Client: The target is a MOSC domain-containing protein from Alphaproteobacteria.

Target sequence: MTPRVTRIRRYPVKGLSGEDLERVELTAGQTLPGDRRFAIARGSADLPPVQPGWAPKKNFVQLARTARLGQLQTAFDADTGLLTISRRGKRITQGRITTATGRMVIEQFLGAFLAGEVSTAPRLVDAQDTPLTDSQDAVVSLINLESVRDLRRVLGHEVDPRRFRANVYLDGLPAWAERAWVGEAVTIGPLRLQVTEETQRCAATTVNPDTGERDEQIPKALKRGYGHVNMGVYARVTVGGPLTVGDPVSVPETVSA

Starting binder: MDEEKFEKFMRKLEKKLKKMMKKSKDDKDDREDFKLFFRGIVSLYEEFVKEGREGDFTLFLDE

Here is the predicted structure of the unmutated complex.
């Protein structure tokens, strides 16, 4: 198999479920459009509801600390602004989160859903042009599926790559090949990306994306099996263009010792 | 949390949402969203009670 993109994912609301894309336009120096546009702020954070500016993750309800978020499946319609929340296969609430009324509906639901889990009323914020990503740098998250499959050697079974909440999922590469890309450029279709660092993995990866249960000790498995807690890399888009499922990946030339 | 407190909470919430819906330009869509939301809250409350969870289910209602 030649190296290529097999999946593209966007996470409209920080900490909530993602959506698959077949194609998306990337712009040099920017994140994936619409990725982490919204977030669930802690009431104590006292952030404006619209365009708060980038803020550190401590201001938000995090999947890493609140696994119950993983029970929710969400869909965001960018054309209408409608966020739909489902749980256990049933639609349970929805609201146009680009409006104050829609945000209020979703906030009240989240307050009830997280009762006993959080100490302050959750607030839904709309970052608009300044996404609320974990990194303040404007990067895209890449994951090598063969690296994810290699965890089988430590865990005794395969794990769902969705746990890593990456933007671009690559296949057809040797396991862990992406670790050598740090400091190098890669080409994906018409795009050029500068790989900036490995992505450290936290307790969010322990949360089952379908049930919300902490059923895989991913960071511990990484540390025990490989001596690190990294999976995948961050990359800055240096030449923009369309990103499409099926796009070929060209990787930096490596001199073997 | 007792049933009386929950019923008071639901009345306050219903009033608040009806007031906000009157100001909405798309009243039909907002009313459907309200119905879905209300059923969702009742379902969560029933689960909270059935599971014997402790705490204040209504803690975050803005007065």
């Amino acid at each position: 198999m030649t190296p290529r993109v097999t999946r593209i994912r966007r996470y409209p609301v920080k900490g909530l479920s993602g959506e698959d894309l077949e194609r998306v336009e990337l712009t040099a120096g920017q994140t994936l459009p619409g990725d982490r546009r919204f977030a669930i702020a802690r009431g104590s954070a006292d952030l404006p509801p619209v365009q708060p500016g980038w803020a550190p993750k401590k201001n938000f309800v995090q999947l890493a600390r609140t696994a119950r978020l993983g029970q929710l499946q969400t869909a965001f319609d960018a054309d209408t602004g409608l966020l739909t929340i489902s749980r256990r296969g049933k639609r349970i609430t929805q609201g146009r989160i680009t409006t104050a009324t829609g945000r209020m509906v979703i906030e009240q639901f989240l307050g009830a859903f997280l009762a006993g889990e959080v100490s302050t009323a959750p607030r839904l914020v709309d970052a608009q042009d300044t996404p609320l990503t974990d990194s303040q740098d404007a990067v895209v998250s890449l994951i090598n599926l063969e690296s994810v499959r290699d965890l089988r050697r430590v865990l005794g079974h395969e794990v769902d790559p969705r746990r890593f909440r990456a933007n671009v999922y690559l296949d057809g590469l040797p396991a862990w090949a992406e670790r050598a890309w740090v400091g190098e450029a890669v080409t994906i279709g018409p795009l050029r990306l500068q790989v900036t660092e490995e992505t450290q993995r936290c307790a969010a990866t322990t949360v089952n994306p379908d049930t919300g249960e902490r059923d895989e000790q991913i960071p511990k498995a990484l540390k025990r099996g490989y001596g690190h807690v990294n999976m995948g890399v961050y990359a800055r888009v240096t030449v923009g263009g369309p990103l499409t499922v099926g796009d070929p990946v060209s990787v930096p030339e490596t001199v073997s010792a | 949390m007792d049933e009386e407190k929950f019923e008071k909470f639901m009345r306050k919430l219903e009033k608040k949402l009806k007031k906000m819906m009157k100001k909405s330009k798309d009243d039909k869509d907002d009313r459907e969203d309200f119905k879905l939301f209300f059923r969702g809250i009742v379902s969560l409350y029933e689960e909270f009670v059935k599971e014997g969870r402790e705490g204040d289910f209504t803690l975050f209602l803005d007065e």

Consultant: Every structure here is a prediction, and each verdict on binding comes from scoring its modelled interface, not from measurement.

Client: The first step swaps binder residues L13D and F60M. What happens?

Consultant: The pair ranks far lower than the starting design, and no reliable binding pose emerges. In the parent, L13 on binder helix 1 rests against target Q108, while F60 on helix 3 covers target G111 and the stretch from V118 to P122. Adding a charge at one nonpolar contact or removing the ring from the other could be responsible, so neither swap can be singled out.

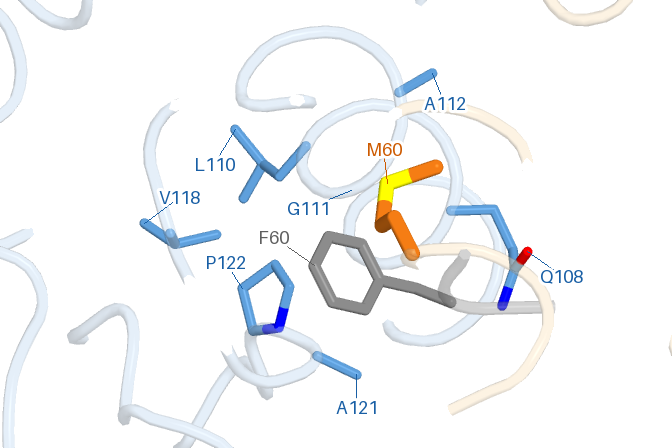
F60M overlaid on the parent's pose near target Q108, G111 and V118, with the old side chain gray, the new one orange and target residues blue. Dashes in these pictures mark polar contacts in a single prediction; the text follows the consensus of the predictions, so the two can differ.

Client: What about E47K, on binder helix 2?

Consultant: It brings a large predicted loss. E47 forms salt bridges with target R68, R87 and R88, whereas the lysine variant has no dependable placement. Putting a positive charge among those arginines probably turns attraction into repulsion.

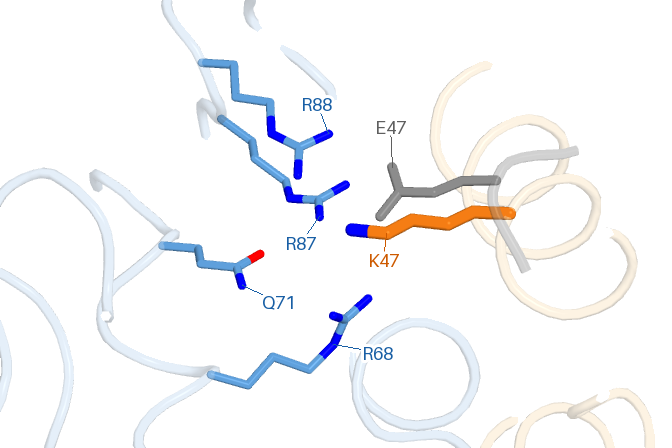
E47K overlaid on the parent's pose beside target R68, R87 and R88.

Client: How does L17D on helix 1 fare?

Consultant: It ranks level with the parent and is not kept. L17 only grazes target V105, and the aspartate makes no lasting contact. Elsewhere, binder I41 replaces L44 against target F109, among other small exchanges. Position 17 seems peripheral enough to tolerate a charge.

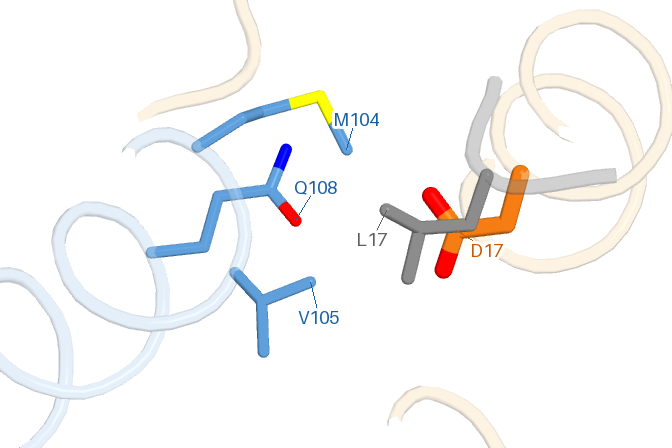
L17D with target M104, V105 and Q108.

Client: And L44A on helix 2?

Consultant: The modelled interface deteriorates sharply. L44 sits against F109, A112 and F113, a hydrophobic patch on the target's helix. Alanine is likely too short to fill that space, and the variant finds no convincing pose.

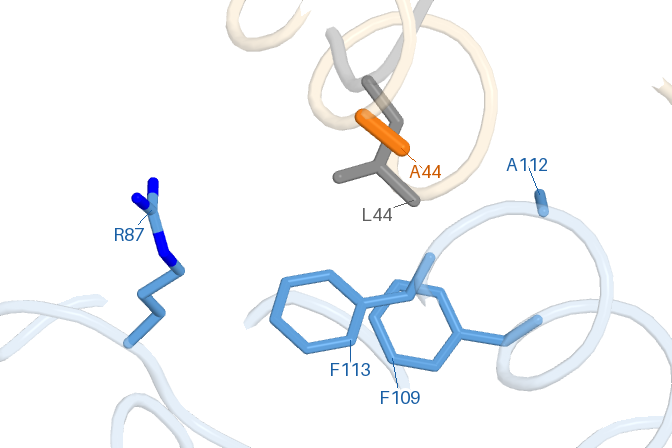
L44A with target F109, A112 and F113.

Client: What comes of F37K together with L61I?

Consultant: They underperform badly in silico, leaving the binder's placement uncertain. F37 on helix 2 lies across target V105, Q108 and F109, while L61 on helix 3 just brushes Q108. Burying lysine on that largely nonpolar surface is the likelier problem, although the swaps are not separated.

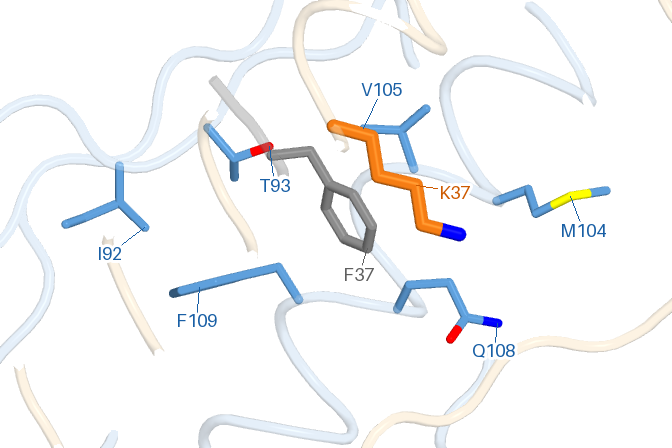
F37K with target V105, Q108 and F109.

Client: What does L36T do on helix 2?

Consultant: The ranking hardly moves, so the parent stays. L36 lies along the target strand at R91, I92 and T93, and the smaller threonine still reaches R91 and T93. Binder E47 loses its bridge to target R68, while binder F60 gains a backbone hydrogen bond to target Q108. The strand apparently accepts a smaller, more polar partner.

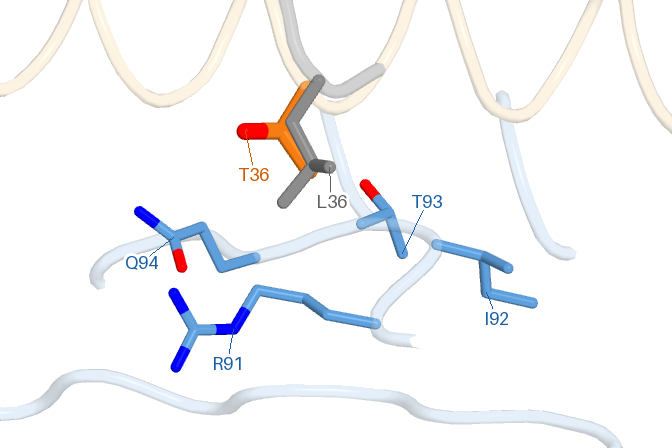
L36T beside target R91, I92, T93 and Q94.

Client: How about F48S with R53V?

Consultant: There is no clear predicted gain or loss, and neither is kept. F48 on helix 2 contacts target A115. R53 on helix 3 hydrogen-bonds to that residue's backbone, but also sits near the like charge of target R68. Neither replacement holds a contact, and helix 1 loses some packing. Relief of repulsion and a new salt bridge from binder E51 to target R88 may compensate.

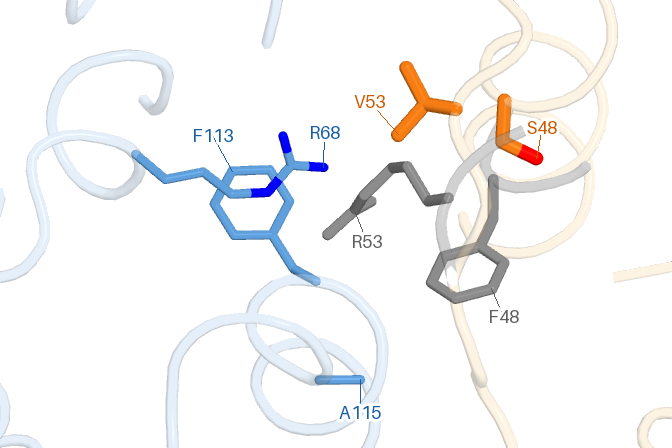
F48S and R53V with target R68, F113 and A115.

Client: What is the result for M20L on helix 1?

Consultant: It ranks higher and becomes the parent. M20 touches target T101 and M104. Leucine keeps M104, and binder F34 picks up T101. A shorter, branched side chain may let the helices settle more snugly here, though the contact changes are modest.

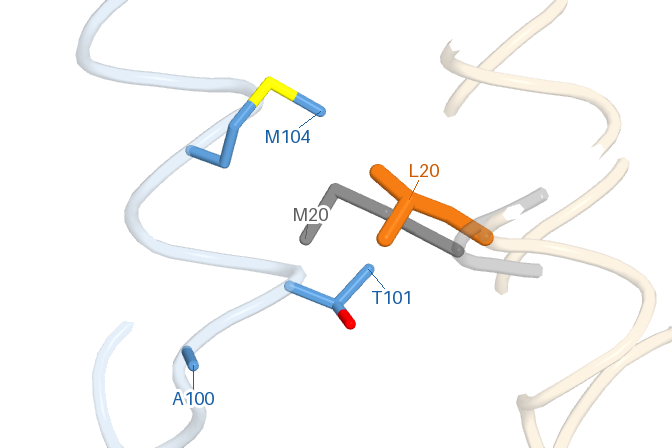
M20L with target A100, T101 and M104.

Client: How does F60Y compare with that parent?

Consultant: It underperforms in silico. In this parent, F60 makes a backbone hydrogen bond to target Q108 and covers G111 and V118 through P122. Tyrosine retains only G111 and A121. Its hydroxyl may be awkward to accommodate, displacing the ring.

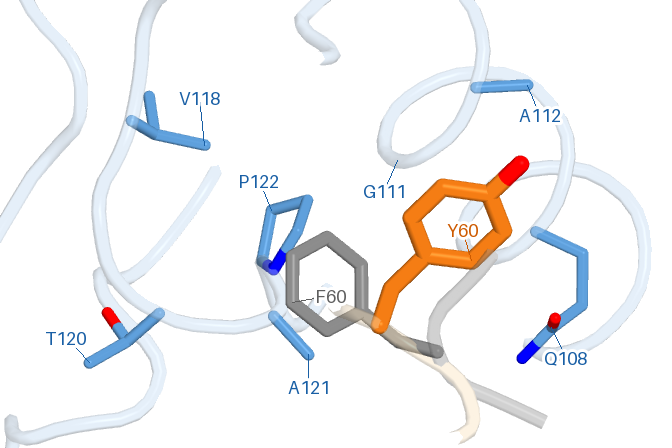
F60Y with target Q108, G111, V118 and A121.

Client: What happens with F48L?

Consultant: The design ranks far lower. F48's contact with target A115 gives way to a model with no trustworthy pose. The contacts don't explain this: leucine is still hydrophobic, and serine was tolerated here alongside R53V, in the earlier parent.

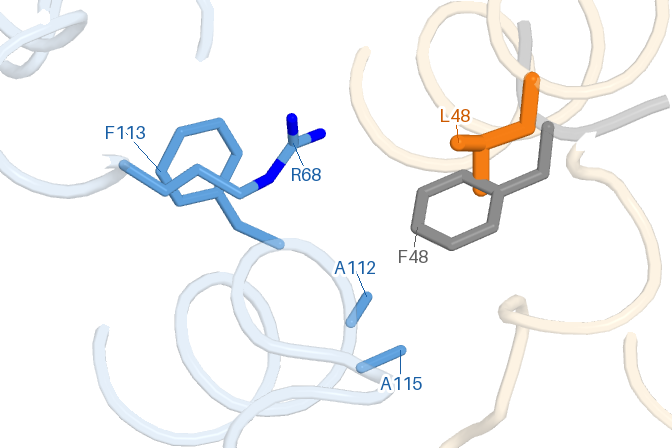
F48L with target R68, F113 and A115.

Client: And K16R on helix 1?

Consultant: That is a predicted loss. K16 has no stable target contact in this parent, and arginine only skims target M104 and Q108. Meanwhile binder F34 loses target T101, so the bulkier group may disturb nearby packing while adding little itself.

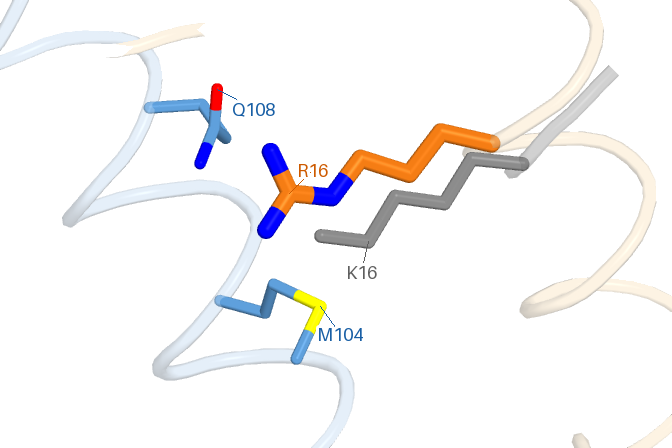
K16R with target M104 and Q108.

Client: What about E47R?

Consultant: The modelled interface deteriorates severely. E47 bridges to target R87 and R88 in this parent, and with arginine the binder has no credible docking position. Both positive replacements behave alike, which supports the inference that this site wants a negative charge.

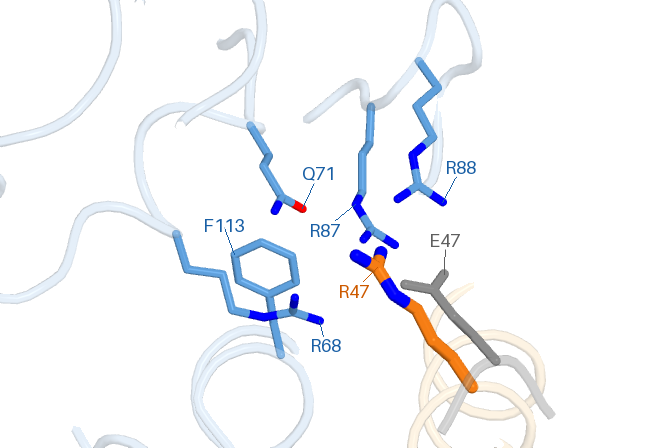
E47R overlaid on the parent's pose near target R68, R87 and R88.

Client: What do D33Q and F34H do together on helix 2?

Consultant: They produce a large predicted loss. D33 hydrogen-bonds to target Q94, while glutamine stays in contact without that bond. F34 rests against target T101 and V105, which histidine scarcely reaches. Either change could matter on this evidence alone.

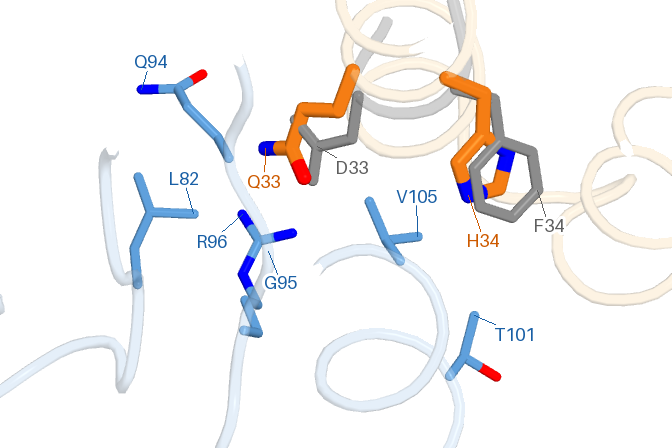
D33Q and F34H with target Q94, R96, T101 and V105.

Client: And F34H by itself?

Consultant: It ranks about even with the parent and is not kept. Histidine gives up T101 and only grazes V105 on the target, but binder K16 gains a hydrogen bond to target Q108 and binder K23 meets target M104. This points to D33Q as the costly swap in the previous step, at least alongside H34, plausibly through the lost bond to Q94.

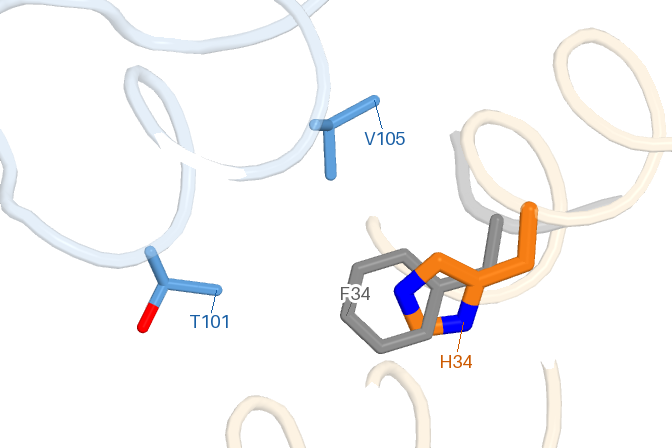
F34H with target T101 and V105.

Client: How does F48E with D56F turn out?

Consultant: In silico it performs much like the parent, which stays. Glutamate at 48 trades target A115 for salt bridges with target R68 and R87. On helix 3, phenylalanine at 56 rests against A115, where aspartate made only glancing contact. However, the pose shifts and binder L44 leaves target F109 and A112, so the new contacts may merely offset the lost ones.

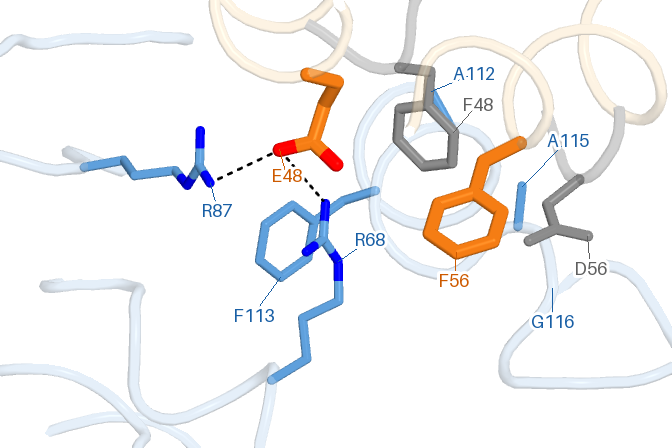
F48E and D56F with target R68, R87, A115 and G116.

Client: What about D30A with L36M, both on helix 2?

Consultant: The modelled interface improves, and both swaps carry forward. D30 hardly reaches target T101, whereas alanine nestles against it. Methionine at 36 keeps target R91, T93 and Q94 but drops I92. Binder K16 and L20 now engage target Q108, and binder K23 meets target M104, although F60 leaves target V118 through T120. Removing a charge beside T101 may allow a closer fit, but the credit belongs to the pair.

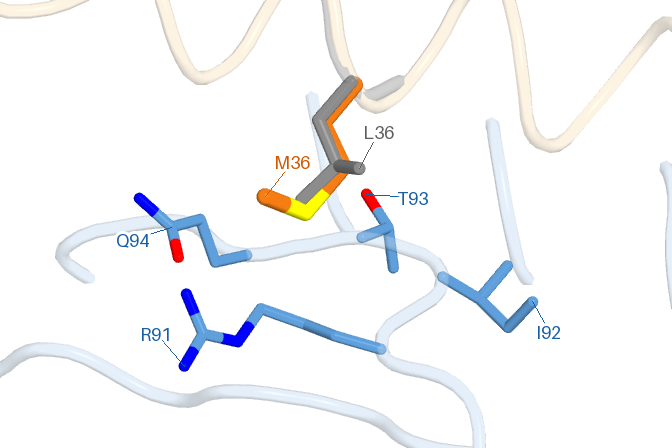
L36M beside target R91, I92, T93 and Q94.

Client: What does E63Q do at the binder's C-terminus?

Consultant: It outperforms the parent in silico and takes its place. E63 has no persistent target contact, and glutamine lightly touches target T120 and A121. A neutral side chain may approach that loop more easily, but such faint contact explains little.

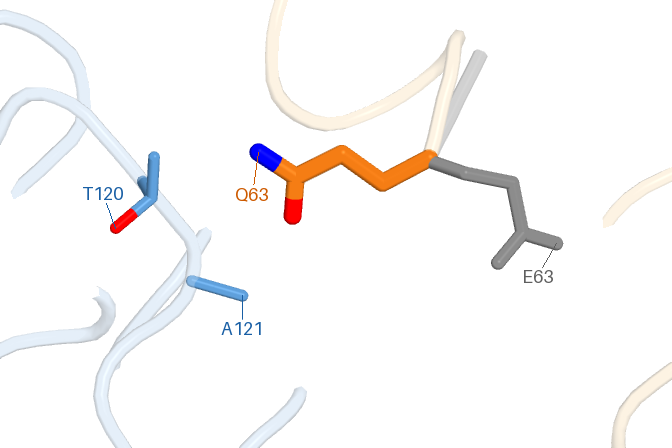
E63Q with target T120 and A121.

Client: And F60L?

Consultant: It ranks far lower. F60 now lies against target Q108, G111 and A112, and leucine loses G111. Glycine has no side chain, so it leaves a flat patch of helix that a ring can cover. Since tyrosine also ranks lower, the site seems to prefer a ring that is both flat and nonpolar.

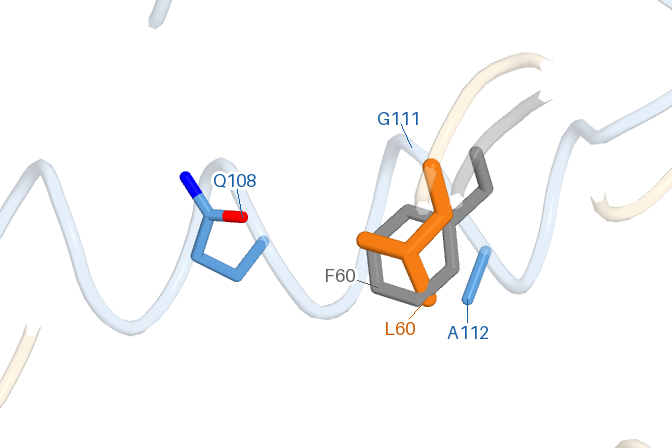
F60L with target Q108, G111 and A112.

Client: Which design is best overall?

Consultant: The one carrying M20L, D30A, L36M and E63Q. It ranks far higher than the start and has a confidently predicted interface.

Final binder: MDEEKFEKFMRKLEKKLKKLMKKSKDDKDAREDFKMFFRGIVSLYEEFVKEGREGDFTLFLDQ

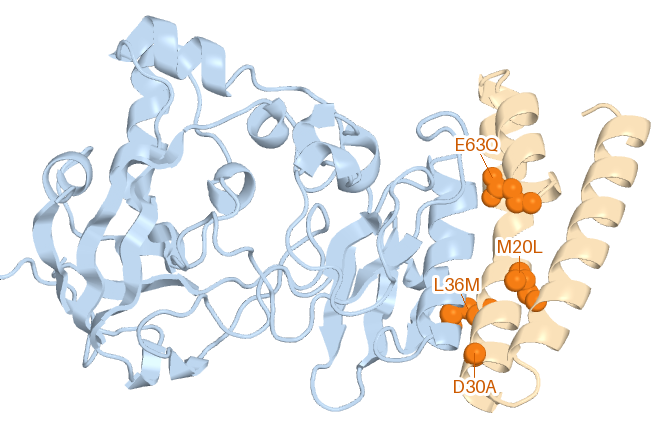
The final complex, with the target pale blue, the binder pale orange and the side chains that differ from the start as orange spheres.

Client: So what does this target want from a binder?

Consultant: The predictions favor a hydrophobic face along the target helix from T101 to F113, with polar anchors beside it. On the binder, that means leucine's bulk at 44 against target A112 and F113, phenylalanine at 60 over target G111, and leucine rather than methionine at 20 against target M104. F37, against target Q108 and F109, also looks worth keeping, though it is only changed in a pair. The favored anchors are a negative E47 facing target R87 and R88, and D33 hydrogen-bonding to target Q94.

Around that core, the models favor alanine at 30 together with methionine at 36, and a neutral glutamine at 63. Binder positions 17, 34 and 36 each tolerate a more polar residue, though without a predicted gain.

The predictions argue against a positive charge at 47, a small residue at 44, tyrosine or leucine at 60, arginine at 16 and leucine at 48, and probably against lysine at 37 and glutamine at 33. Extra salt bridges need not bring a predicted gain when hydrophobic packing is lost along the way.